A phenylalanine on a loop, close to a pair of lysines, was the most distinctive residue of this site on a bacterial EndoU nuclease domain-containing protein from Kitasatospora setae. All structures and binding changes described here were computed, reflecting a model's assessment of each interface rather than any measurement.

Target sequence: MLAGNTPVLVHNTGFCLQAANSAVLKAVENPSAFFIKNKHLSFSRGTWAKFDSADIAEVQGWVAQALKSDKAVFMQNGLRDTFKVEVDTGRVIGTQGQTGIRIIVSNDGRVINALPVNP

Starting minibinder: SSIWEAFDEELEKANASQLLPLIKRVRRAIRESGVKNKARYLEQIDYIERLYKNGEVDKAREYLEQVLDMLQAEEQQ

The first variant combined R to F at position 50, Q to G at 72 and E to Q at 74. Binder R50 had no stable target contact, Q72 rested against target F35, and E74 grazed target R110. Predicted affinity decreased sharply. F50 made no lasting contact and G72 only brushed F35. Glycine may also have weakened the helix, though no substitution was isolated.

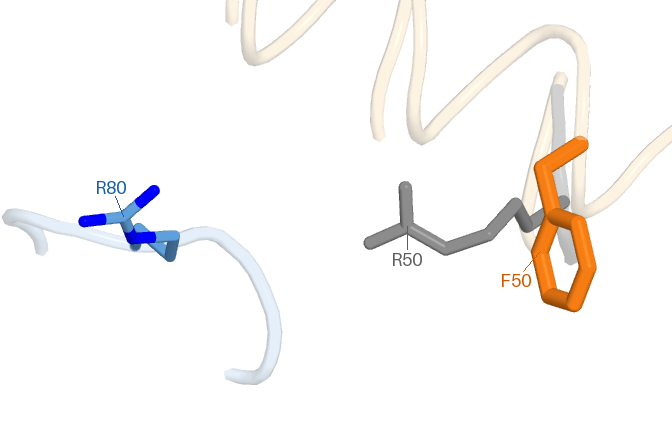
R to F at position 50 with target R80, showing the old side chain in gray, the new in orange and target residues in blue. These views use one predicted model apiece and draw its polar contacts as dashes; a bond that most other predictions lack is treated as absent in the text.

Next came Q to F at position 44, where the glutamine lay against target L79 and hydrogen-bonded to the backbone of target R80. The calculation strongly disfavored it. The ring touched both residues but could not make that bond, which was probably the costly loss.

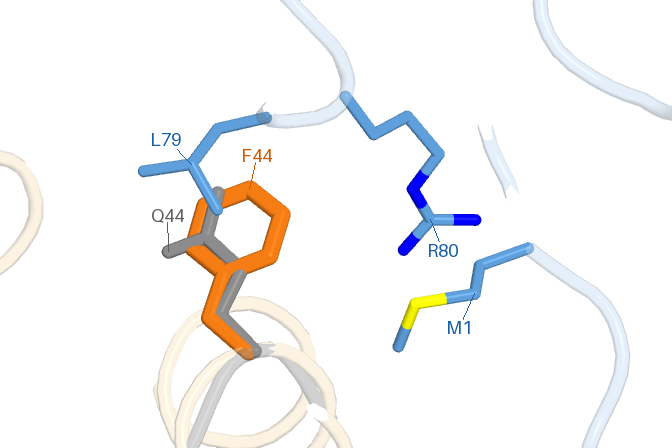
Q to F at position 44 with target L79 and R80, the old binder overlaid on the new pose.

Another variant made Q to E at position 44, Q to A at 66 and A to L at 73. Besides Q44's contacts, this involved Q66's hydrogen bond to target N77 and A73's contact with target F35. The predicted effect was strongly negative. E44 paired with target R80, A66 met L79, and L73 reached F35, R110 and I112, but these gains apparently could not replace the glutamines' hydrogen bonds.

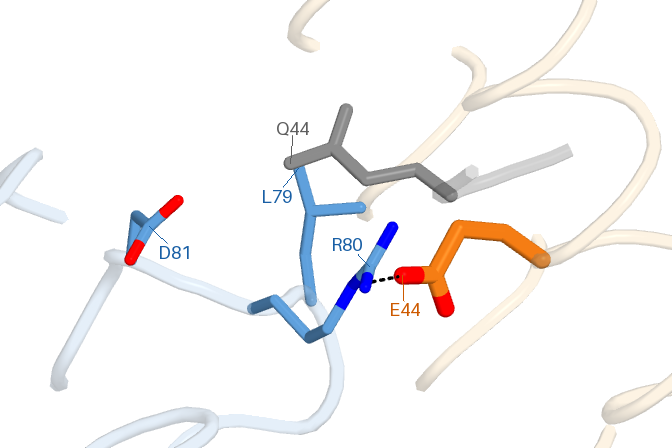
Q to E at position 44 with target L79, R80 and D81.

Q to W at position 72 enlarged a residue resting on target F35. This was predicted to diminish binding. Tryptophan found no new partner, while binder E65 lost its salt bridge to target K39 and binder D69 left target I112, suggesting that the bulk disturbed nearby contacts.

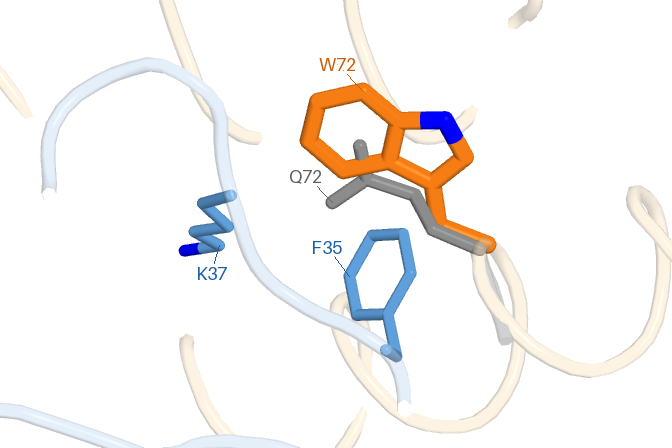
Q to W at position 72 with target F35 and K37.

Y to R at position 63 replaced a ring covering target G78 and L79. By the model, this variant was much less likely to bind. Arginine hydrogen-bonded to the G78 backbone but left L79, and binder Q44 lost its backbone bond. This loop seemed to suit a ring better than a flexible, charged chain.

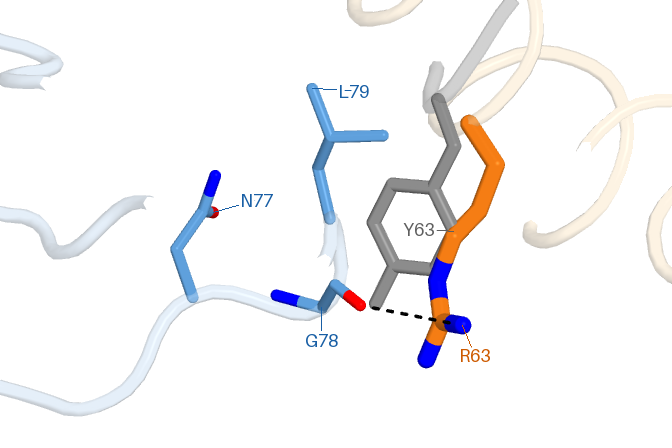
Y to R at position 63 with target N77, G78 and L79.

A to I at position 73, where alanine touched only target F35, was tried alone. Predicted affinity increased, and it became the current lead. Isoleucine spanned target F35 and I112, plausibly burying more of that hydrophobic patch, and binder Q66 gained contact with target I104.

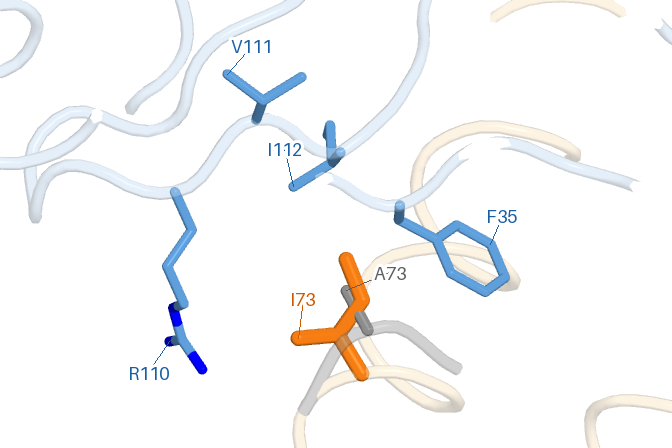
A to I at position 73 with target F35, R110, V111 and I112.

On that design came I to S at position 48, E to A at 65 and Q to L at 66. I48 had skimmed target L79, E65 had paired with K37 and K39, and Q66 had engaged N77 and I104. The predicted effect was heavily negative. The binder docked differently, with L66 on target I112 and neither S48 nor A65 in steady contact. The lost polar bonds may have fixed the earlier orientation.

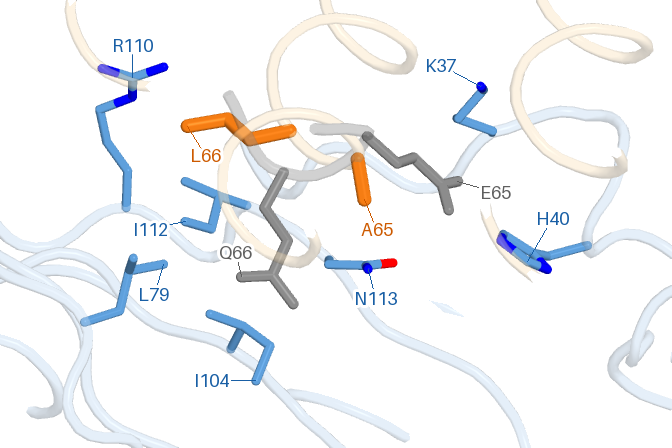
Q to L at position 66 and E to A at 65, with target residues including K37, I104 and I112.

Q to N at position 66 shortened the side chain that touched target N77 and I104. It was predicted to diminish binding greatly. Asparagine kept the N77 hydrogen bond and traded I104 for L79, a small shift that did not clearly explain the drop.

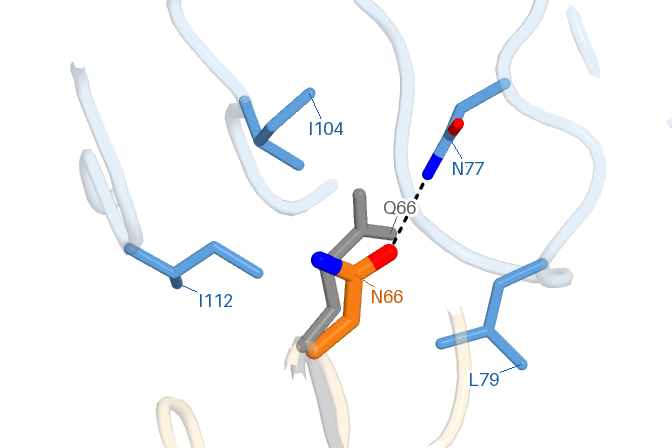
Q to N at position 66 with target N77, L79, I104 and I112.

The next variant joined R to F at position 40, Q to R at 66 and D to K at 69. R40 had sat near the like-charged target R110 and Q66 against N77 and I104. D69 had touched F35, formed a salt bridge with K37 and hydrogen-bonded to N113. The calculation strongly disfavored the combination and could not place the binder reliably. Repulsion between the added positive charges and the target's lysines was a plausible cause.

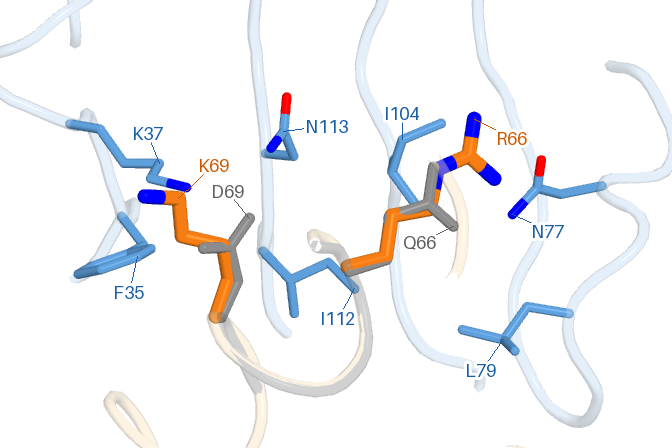
Q to R at position 66 and D to K at 69, overlaid on the earlier pose, with target residues including K37, N77 and N113.

D to F at position 69 changed only that aspartate, the partner of target F35, K37 and N113. Predicted affinity fell steeply. The ring touched all three but made no polar bonds, which this spot probably needed.

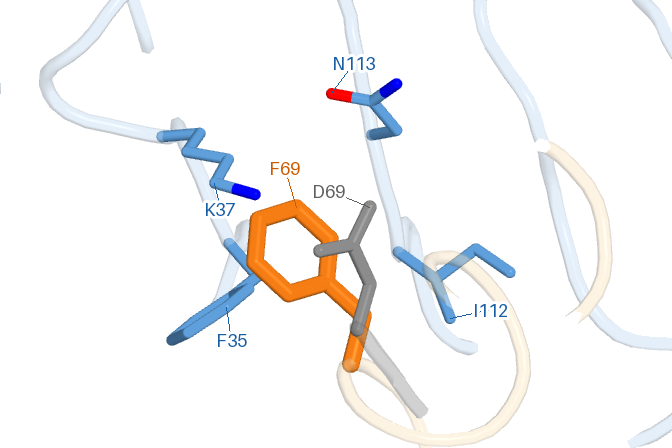
D to F at position 69 with target F35, K37, I112 and N113.

D to N at position 69 removed the charge that paired with target K37. This was predicted to boost binding, and it became the current lead. Asparagine lay against target F35, K37 and I112 and hydrogen-bonded to K37 and the I112 backbone. Unlike aspartate, an amide can both donate and accept hydrogen bonds, and it is cheaper to bury, which likely suited this partly hydrophobic spot.

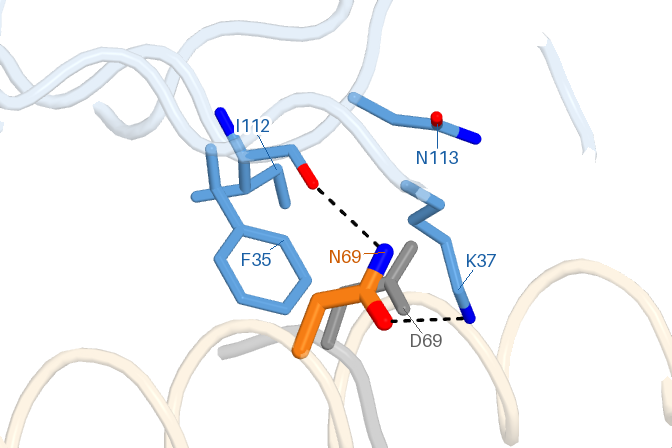
D to N at position 69 with target F35, K37, I112 and N113.

E to I at position 43, I to F at 48 and N to V at 69 followed. E43 had paired with target R80, I48 had grazed L79, and N69 had made the bonds just described. The model judged binding far less likely. F48 reached target L79 and V69 kept the nonpolar contacts, but I43 lost touch. The missing salt bridge and hydrogen bonds may have shared the blame.

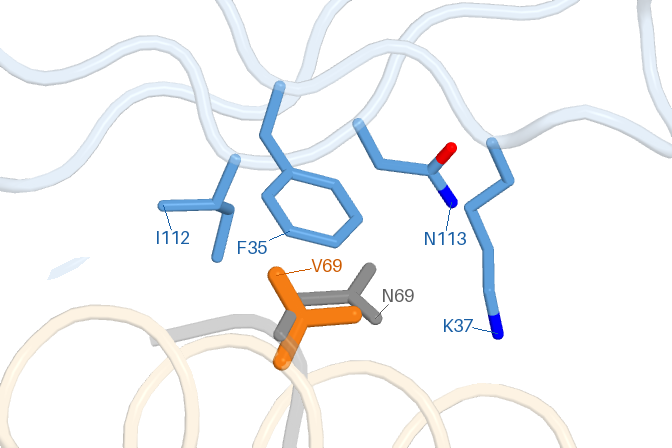
N to V at position 69 with target F35, K37, I112 and N113.

Then came D to F at position 8, E to R at 62 and Q to L at 66. D8 had paired with target K37, E62 had brushed N77, and Q66 had engaged N77, I104 and I112. The predicted effect was large and negative. F8 leaned on target K37, R62 had no steady partner, and L66 made broad contact without the N77 bond. K37 lost its polar bonds to binder positions 8, 65 and 69, a likely contributor.

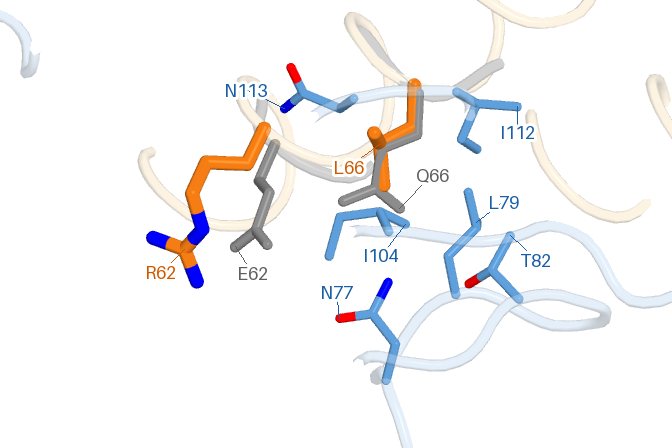
Q to L at position 66 and E to R at 62, with target residues including N77, L79 and I104.

A conservative set made E to D at position 12, Y to F at 63 and E to D at 74. The glutamates had paired with target K39 and R110 respectively, and the tyrosine had covered G78 and L79. The calculation favored this variant, making it the current lead. Both salt bridges survived, D12 also lay against target K39 and W48, and F63 added N77. The fit may have been snugger, but no single substitution could be credited.

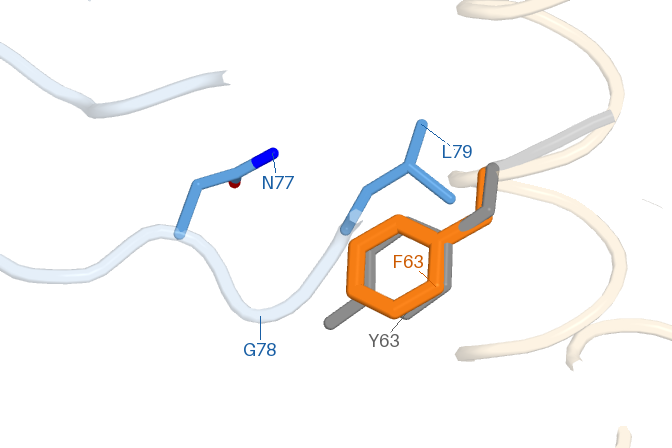
Y to F at position 63 with target N77, G78 and L79.

Q to N at position 66 was tried again, with the glutamine now touching target N77, I104 and I112. Predicted affinity was essentially unchanged, and the current lead stayed. Asparagine again kept the N77 bond and traded I104 for L79, this time also holding I112. Its cost apparently depended on the surrounding residues.

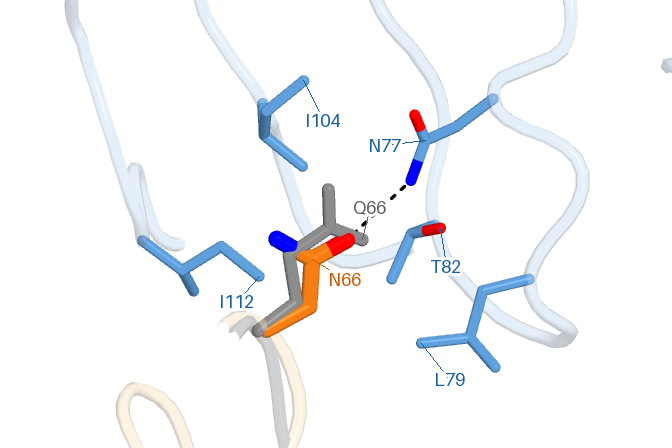
Q to N at position 66 with target N77, L79, T82, I104 and I112.

Q to G at position 44, F to M at 63 and E to Q at 65 were made together. Q44 had held target L79 and the R80 backbone, F63 had covered N77 to L79, and E65 had paired with K37 and K39. The predicted effect was negative. G44 scarcely reached L79, M63 left G78, and Q65 made only a hydrogen bond to K39. Any of these losses could have contributed.

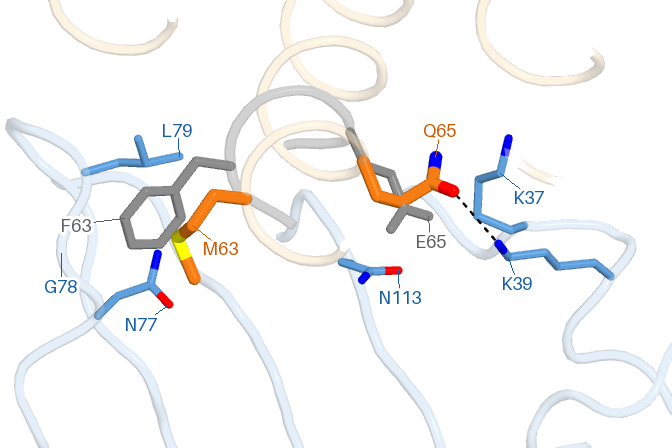
F to M at position 63 and E to Q at 65, with target residues including K37, K39, G78 and L79.

The best design therefore carried D12, F63, N69, I73 and D74. Its interface was modelled with confidence, and it was predicted to bind far better than the start.

Final minibinder: SSIWEAFDEELDKANASQLLPLIKRVRRAIRESGVKNKARYLEQIDYIERLYKNGEVDKAREFLEQVLNMLQIDEQQ

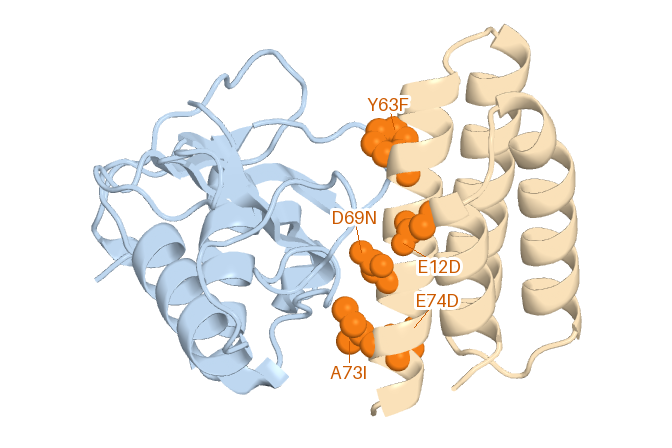
The whole final complex, with the target pale blue, the binder pale orange and the side chains that differ from the start as orange spheres.

The predictions favored an interface carried mainly by the binder's fourth helix, with isoleucine at 73 over target F35 and I112 and asparagine at 69 bonding to target K37 and the I112 backbone. Along the target loop from N77 to R80, they favored an aromatic ring at binder position 63, glutamine at 44 for the backbone bond, and an amide at 66, with glutamine the safer choice. Acids at binder positions 8, 12 and 65 faced target K37 and K39, and those at 43 and 74 faced R80 and R110, although none was tested alone. The calculation argued against aromatic bulk at 44, 69 or 72, arginine at 63, and combinations that traded hydrogen bonds and salt bridges for hydrophobic contact.